Design review of a nanobody against an organic solvent tolerance-like N-terminal domain protein

Target, from unclassified Rhodobacterales: MNLGTRKVRAYGDADRFVVADNGGIYTRLRVAVSGNSVYIATATVLFRNGDAVTYQIDALIEQGTVSGAVDLPGGGRAIVHVDMLYRRRRNGKGVAVVTLQGLTA

Starting nanobody: QVQLAETGGGLVQPGGARTLSCAASESVSSLNTIGWYRQAPGKPRELVAEIRAFGGKKYGDSLKGRFTISRDNAANTVNLQMNNLAPEDTALYYCNAKINYNGKPSDYWGQGTQVTVSS

The predicted pose of the binder on its target:
């Protein structure tokens, strides 16, 4: 499931991926990157019950790839939003696009 | 609470290889980081290797490409393959896991497993 797609700026960006109420229950998350590569510092997931988890990623995700998946704590979860702190690679090669993907059981 | 149990330590000859395994009480794919540190007597604890959320890996600077970390989701373990071992690799090797839940970072450590490289 596509949970949102955002363009990423070169010198720092913070974006909130708001998940629609009818988006379902997710067990894992991953990130697809296209256009240009993206350095992701953190991702914070807010669950419907009010709990949150913060992932320290600090990694470059190459354009044209999909990250590994992370298992959400507690199995299947309803997500309110995901906040990501990231930037695109500064190499003059064009627009970076991040797609957040939710995986169901 | 994350519980971590290391196995695979022991005596190894120089040039030899060994695989360490860390079993975790939580999914190894649900943690912010999981990996290996080591500490030789009289030296500070240092990072050996870690796997981060979404699959990124980081290695300690002193390893010169001899060590490989991997995740086995079926066994729910994180494994450290150590090749071309030398006496300077003698240390107590610890599994470490980190989570950040509700703004509250936590570190968890195993008991450690000793690796001794001697002729």
């Amino acid at each position: 499931m596509n949970l949102g797609t955002r363009k990423v700026r070169a010198y720092g960006d913070a974006d909130r991926f708001v998940v629609a109420d009818n988006g379902g229950i997710y067990t894992r998350l991953r990130v697809a990157v296209s256009g240009n590569s993206v350095y992701i510092a953190t991702a914070t997931v807010l669950f419907r019950n009010g709990d949150a988890v913060t992932y320290q990623i600090d990694a470059l995700i190459e354009q044209g790839t999909v990250s590994g998946a992370v298992d959400l704590p507690g199995g299947g979860r309803a997500i309110v939003h995901v906040d990501m702190l990231y930037r695109r690679r500064r190499n003059g090669k064009g627009v970076a696009v991040v797609t957040l993907q939710g995986l169901t059981a | 609470q994350v519980q971590l149990a290391e196995t695979g330590g022991g005596l190894v000859q120089p040039g030899g290889a060994r695989t360490l395994s860390c079993a975790a009480s939580e999914s190894v794919s649900s943690l912010n980081t999981i990996g290996w540190y080591r500490q030789a007597p009289g030296k500070p604890r240092e990072l050996v290797a870690e796997i981060r959320a979404f699959g990124g890996k980081k290695y300690g600077d002193s390893l010169k490409g001899r060590f490989t970390i991997s995740r086995d989701n079926a066994a729910n373990t994180v494994n450290l393959q150590m090749n071309n071992l030398a006496p300077e690799d003698t240390a107590l090797y610890y599994c470490n896991a980190k989570i950040n839940y509700n703004g509250k970072p936590s570190d968890y450590w195993g008991q450690g497993t000793q690796v001794t490289v001697s002729s």

The site comprised a target strand running from Gly50 to Gln56, the neighbouring Ile57 to Ile61, and a loop from Ser67 to Gly74. The binder's CDR3 paired with the strand, CDR1 gathered around target Asp71, and CDR2 lay against the patch around target Tyr55 and Val70. Numbering is sequential along each chain, with no antibody scheme. However plausible they seem, all structures and binding effects here were computed, not measured. Every edit was to the binder, and the baseline means the best design up to that point.

The first mutant combined p.Ser27Tyr in CDR1 with p.Phe54Leu in CDR2. Ser27 had hydrogen-bonded to target Asp71, while Phe54 lay against target Leu29, Arg30, Tyr55, Ile57, Ser67 and Val70. The pair was predicted to weaken binding greatly. No reliable complex emerged, so neither edit could be singled out.

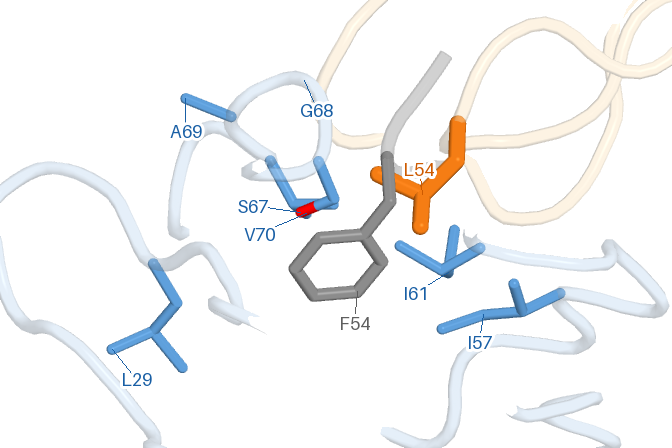
The p.Phe54Leu edit near target Ile57, Ser67 and Val70, with the old side chain gray, the new one orange and target residues blue. These views use one predicted model apiece and draw its polar contacts as dashes; the text goes by what most predictions agree on, which may be fewer bonds.

Next came p.Asn32Thr and p.Asn102Ile. In CDR1, Asn32 had touched target Tyr55 and bonded to the Gln56 backbone; in CDR3, Asn102 had bonded to target Asp51 and Ala52. Applied to the baseline, the edits disfavored modelled binding. Thr32 only grazed the strand, and Ile102 kept the backbone pairing with Ala52 but lost Asp51, suggesting that both amides had been useful.

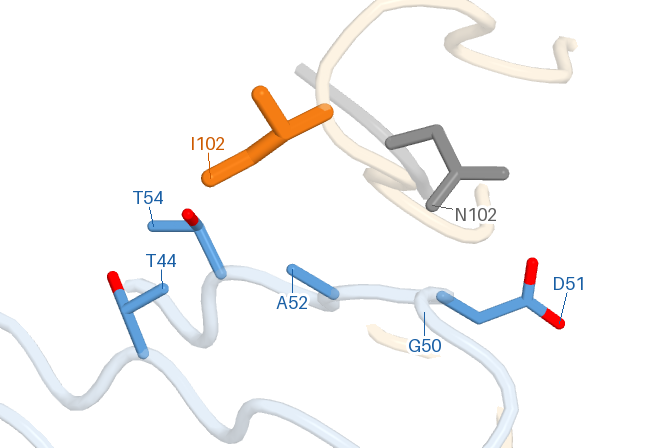
The p.Asn102Ile edit beside target Asp51 and Ala52.

The edits p.Ser30Gln and p.Ala53Asn replaced small residues resting on target Asp71 and Tyr55, respectively. They presumably made the binder far inferior to the baseline in predicted binding. Crowding was possible, but the model gave no trustworthy placement to show it.

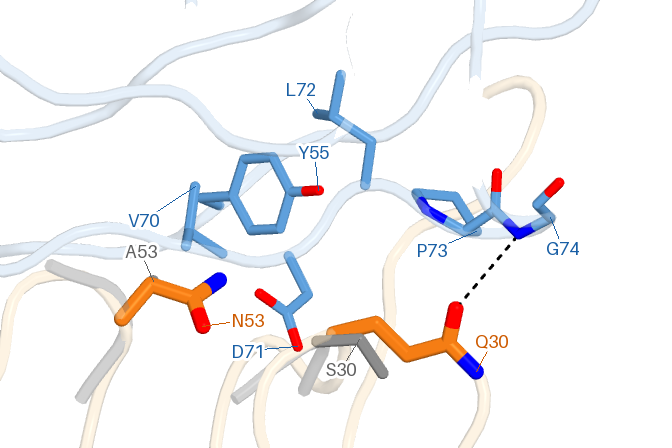
The p.Ser30Gln and p.Ala53Asn edits near target Tyr55, Val70 and Asp71.

A single edit, p.Ala53Leu, enlarged the CDR2 residue touching target Tyr55. This mutant seemed, by computation, to bind more strongly, and became the baseline. Leu53 reached target Val70 as well as Tyr55, probably filling hydrophobic space that alanine left open. Binder Phe54 shifted from target Leu29, Arg30 and Tyr55 toward Ile61, and binder Asn32 gained a bond to the target Thr54 backbone.

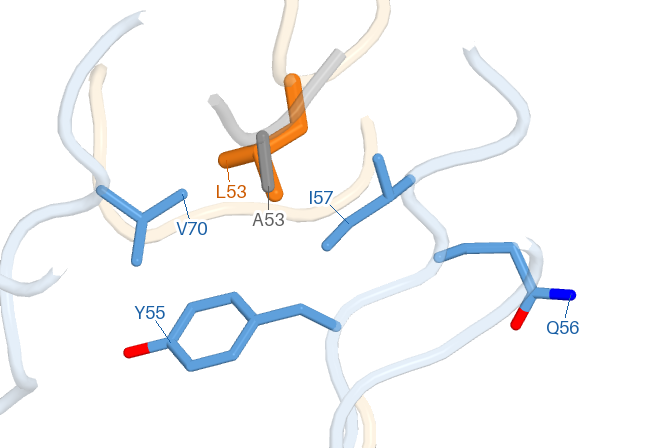
The p.Ala53Leu edit with target Tyr55, Ile57 and Val70.

The reversion p.Leu53Ala came with p.Tyr101Leu. Leu53 had bridged target Tyr55 and Val70, while CDR3's Tyr101 only brushed target Ala52 and Pro73 in this model. The pair was expected to weaken the complex. Leu101 touched target Asp51, but Ala53 lost Val70 and binder Phe54 slid back, so undoing the earlier gain was the likely cause.

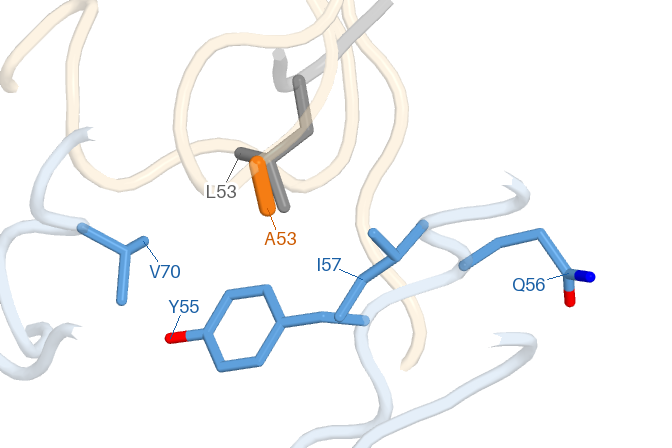
The p.Leu53Ala edit with target Tyr55 and Val70.

In CDR3, p.Asn100Glu was paired with p.Pro105Ser. Asn100 had paired backbones with target Thr54, and Pro105 had no lasting target contact. Set against the baseline, the mutant showed superior predicted binding, and both edits were carried forward. Glu100 kept the pairing and added a hydrogen bond to target Gln56, plausibly through its longer reach. Ser105 stayed off the target, though an effect on loop shape could not be excluded.

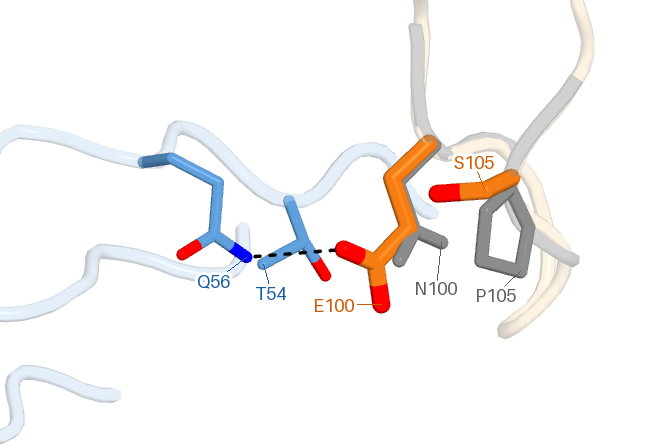
The p.Asn100Glu and p.Pro105Ser edits, with target Thr54 and Gln56.

Then p.Asn32Thr and p.Leu53Ala were combined. Asn32 had bonded to the backbone of target Thr54 and Gln56, and Leu53 had covered target Tyr55 and Val70. The screen predicted much weaker binding. Thr32 lost the Gln56 bond, Ala53 lost Val70, and binder Phe54 left target Ala59 and Ile61. Both shorter side chains apparently reached too little of the site.

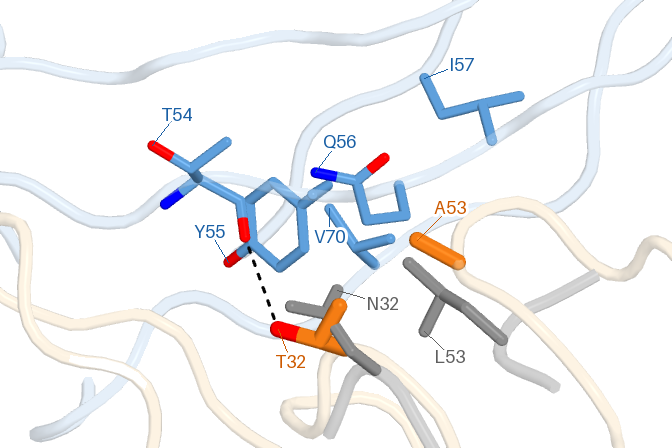
The p.Asn32Thr and p.Leu53Ala edits near target Thr54, Tyr55, Gln56 and Val70.

The next mutant carried p.Phe54Ile and p.Asn102His. Phe54 had lain across target Ile57, Ala59, Ile61, Ser67 and Val70, and Asn102 had bonded to target Asp51 and Ala52. The edits strongly disfavored computed binding. The complex could not be modelled with confidence, leaving the cause open.

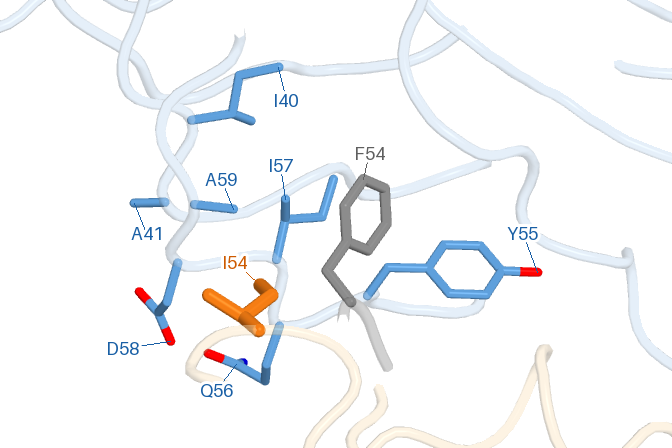
The p.Phe54Ile edit, laid onto the earlier design's pose, near target Tyr55, Ile57 and Ala59.

With p.Phe54Tyr and p.Tyr101Leu, the edits fell on that same phenylalanine and on a tyrosine now hydrogen-bonded to target Asp51. Predicted binding was on par with the baseline, which stayed. Tyr54 kept the ring's contacts and added bonds to target Ser67 and the Gly68 backbone, while Leu101 touched Asp51 without bonding. The changes may have cancelled, or each mattered little.

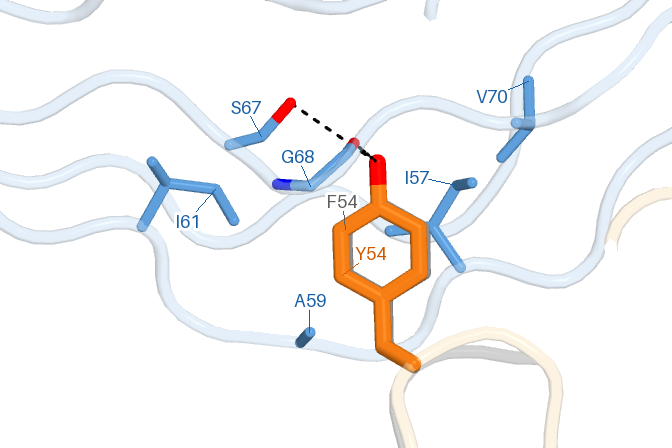
The p.Phe54Tyr edit with target Ile57, Ser67 and Gly68.

The edits p.Ser27Ile and p.Tyr101Thr replaced residues hydrogen-bonded to target Asp71 and Asp51, respectively. The mutant appeared to bind far less strongly in the model, with no dependable pose. Since leucine had been tolerated without the Asp51 bond, suspicion leaned toward the loss of Ser27.

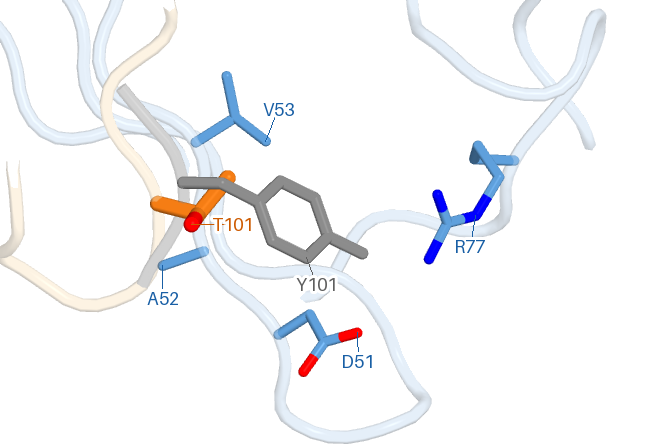
The p.Tyr101Thr edit near target Asp51, Ala52 and Val53.

On its own, p.Leu53Ile swapped the leucine on target Tyr55 and Val70 for its isomer. It was expected to weaken the complex. Ile53 kept those contacts and added target Ile57, while binder Phe54 lost target Ala59. Branching close to the backbone may have fitted less well, so shape seemed to matter alongside hydrophobicity.

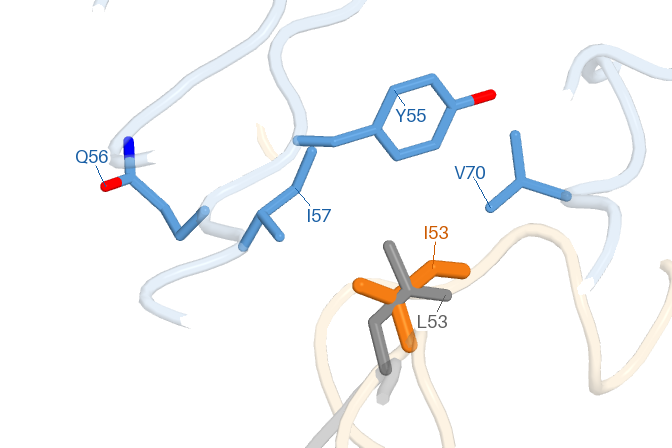
The p.Leu53Ile edit with target Tyr55, Ile57 and Val70.

Another mutant joined p.Ser30Pro, at a residue against target Asp71, to p.Phe54Leu, on the patch around target Ile57. Its computed binding was far inferior to the baseline's. Leu54 retained only Ile57. Pro30 still touched Asp71, but binder Ser29 lost its backbone pairing there, suggesting that proline distorted CDR1. A new salt bridge from binder Arg52 to target Asp58 evidently did not compensate.

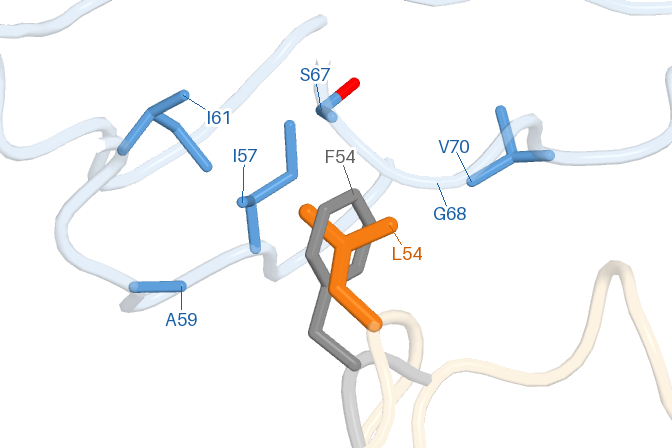
The p.Phe54Leu edit near target Ile57, Ala59 and Val70.

Both p.Ser27Lys and p.Ser29His altered residues bonded to target Asp71, Ser29 through its backbone. They were predicted to weaken binding greatly. His29 kept that pairing and added a bond to the target Ala69 backbone, whereas Lys27 touched Asp71 without a hydrogen bond. Opposite charge was apparently no substitute for a small, well-placed hydroxyl.

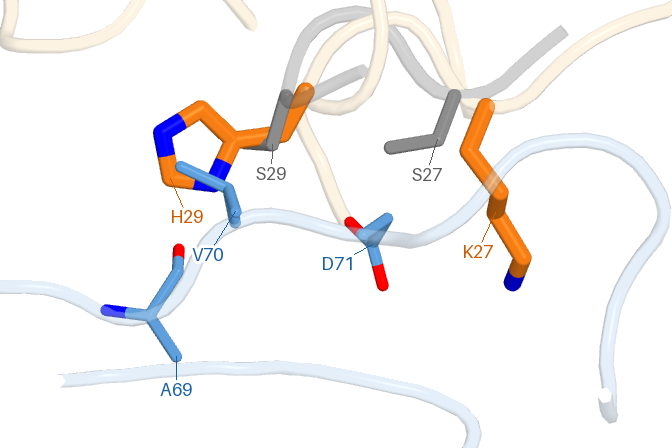
The p.Ser29His and p.Ser27Lys edits with target Ala69 and Asp71.

The edits p.Ser29Gly and p.Phe54Ser trimmed side chains resting on target Asp71 and the Ile57 patch, respectively. They were neutral for modelled binding and were not kept. Gly29 preserved the backbone pairing, Ser54 scarcely reached the target, and binder Glu26 and Ser30 picked up target Pro73. The contacts did not readily explain why losing the ring cost so little.

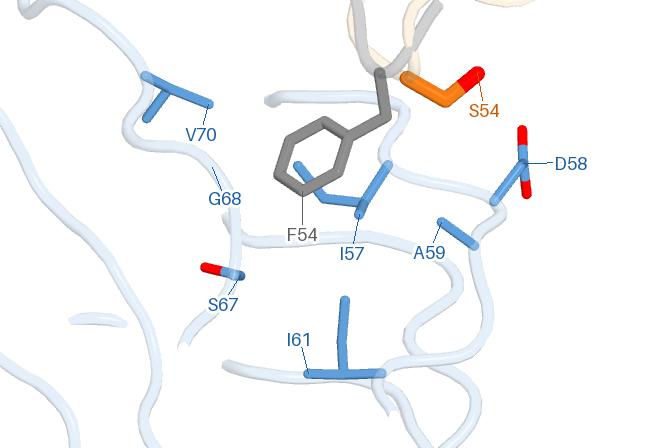
The p.Phe54Ser edit near target Ile57, Ala59 and Ile61.

In CDR1, p.Glu26Lys accompanied p.Asn32Gln. Glu26 had only skimmed target Pro73 and Gly74, while Asn32 bonded to the backbone of target Thr54 and Gln56. Predicted binding was far inferior, and no credible complex formed. The longer amide may have overshot its partners, though the charge reversal could also have contributed.

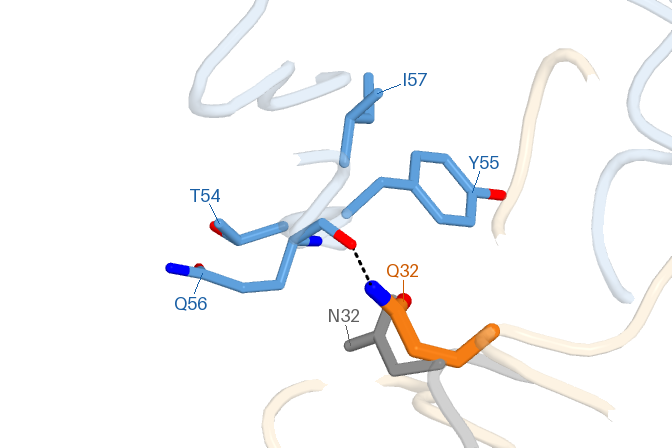
The p.Asn32Gln edit near target Thr54, Tyr55 and Gln56.

Next were p.Phe54Met, on the target's Ile57 patch, and p.Asn102Lys, at the residue bonded to target Asp51 and Ala52. The mutant seemed to bind about as strongly in the model, and the baseline stood. Met54 touched Ile57 and Ala59, Lys102 kept the Ala52 backbone pairing, and binder Tyr101 gained a bond to target Arg77. Lysine's charge beside Asp51 may have offset its lost hydrogen bonds.

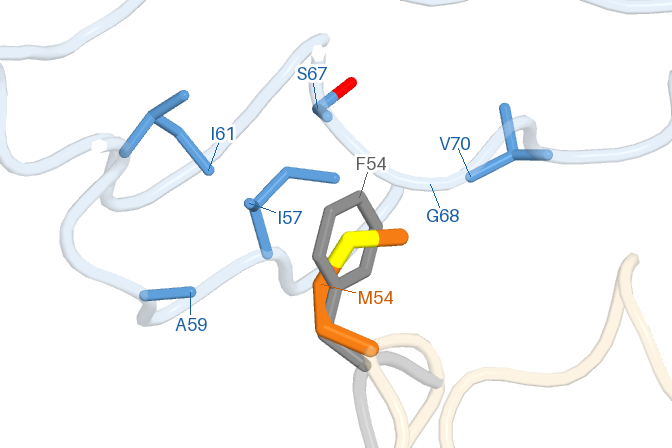
The p.Phe54Met edit with target Ile57 and Ala59.

The edits p.Ser27Glu and p.Glu100Arg replaced the hydrogen-bond partners of target Asp71 and Gln56, respectively. They were expected to weaken the complex severely. No convincing pose was found, although an acid beside Asp71 would plausibly be repelled.

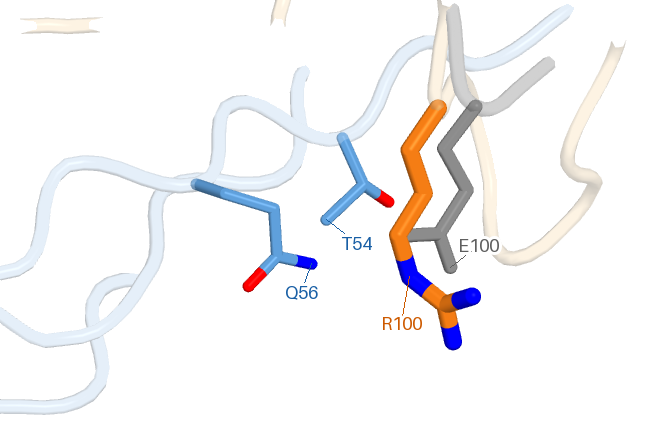
The p.Glu100Arg edit, laid onto the earlier design's pose, near target Thr54 and Gln56.

Arginines entered through p.Ser29Arg and p.Ile99Arg. Ser29 had paired with target Asp71, and CDR3's Ile99 had touched target Val53. Computed binding was superior, and this mutant became the baseline. Arg29 kept its Asp71 contacts and bonded to the target Ala69 backbone, while Arg99 left Val53 and just grazed target Pro73. Histidine had made the same Ala69 bond in a poor mutant, so positive charge near the target's aspartates may also have helped. Neither edit was tested alone.

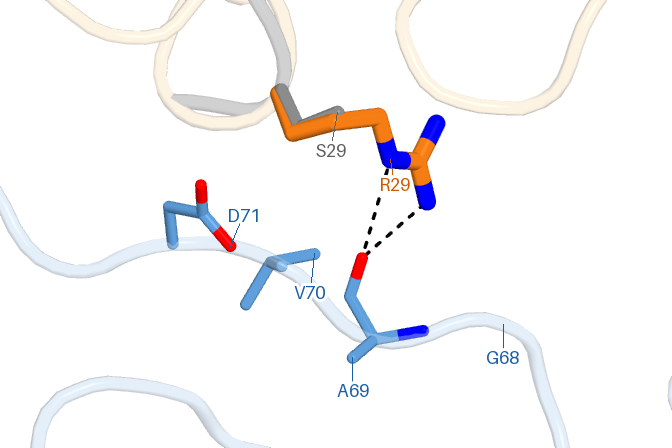
The p.Ser29Arg edit with target Ala69 and Asp71.

The edit p.Gly56Ser, at a CDR2 residue without steady target contact, was paired with p.Tyr101Leu. Tyr101 had bonded to target Asp51 and touched Ala52 and Val53. The screen predicted essentially unchanged binding, so neither edit was kept. Ser56 remained clear of the target and Leu101 touched only Asp51, again suggesting that the tyrosine was dispensable.

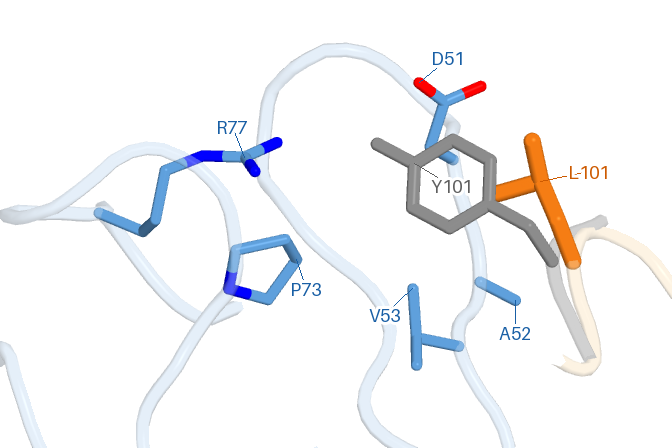
The p.Tyr101Leu edit near target Asp51, Ala52 and Val53.

The best design overall carried p.Ser29Arg, p.Ala53Leu, p.Ile99Arg, p.Asn100Glu and p.Pro105Ser. It was predicted to bind far better than the starting nanobody, through a confidently modelled interface.

Final nanobody: QVQLAETGGGLVQPGGARTLSCAASESVRSLNTIGWYRQAPGKPRELVAEIRLFGGKKYGDSLKGRFTISRDNAANTVNLQMNNLAPEDTALYYCNAKREYNGKSSDYWGQGTQVTVSS

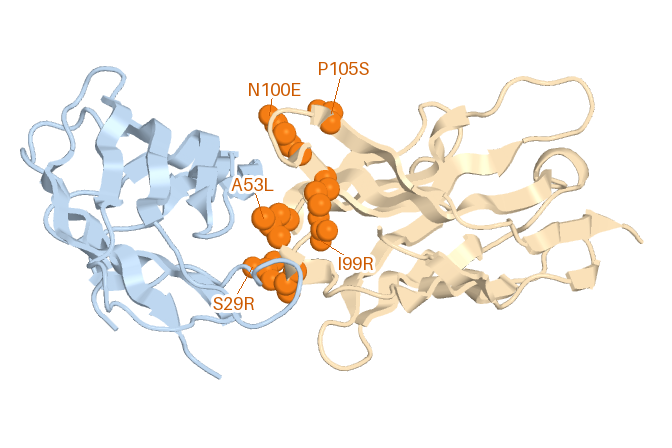
The whole final complex, with the target pale blue, the binder pale orange and side chains that differ from the start as orange spheres.

The predictions favored a binder that pairs backbones with target Ala52 and Thr54 through CDR3, and with target Asp71 through CDR1. Between those anchors, leucine at binder position 53, spanning target Tyr55 and Val70, was the only gain isolated to a single edit; alanine and isoleucine both did worse. Also favored were Glu100 reaching target Gln56 and Arg29 reaching target Ala69, each best kept with the edit that accompanied it, Ser105 and Arg99 respectively.

The predictions also favored keeping small serines at binder positions 27 and 30 beside target Asp71, and asparagine at 32 against the strand backbone. Every mutant that changed them fared worse, though always alongside another edit. There was more latitude at binder position 101, which accepted leucine, and at 102, where lysine was tolerated but isoleucine and histidine appeared only in weaker mutants. Position 54 accepted tyrosine, methionine and even serine in paired edits, whereas leucine and isoleucine appeared only in much weaker mutants. The changes to avoid, on these predictions, were branched aliphatic residues at 54, larger side chains at 27, glutamine or proline at 30, and a longer or shorter residue at 32.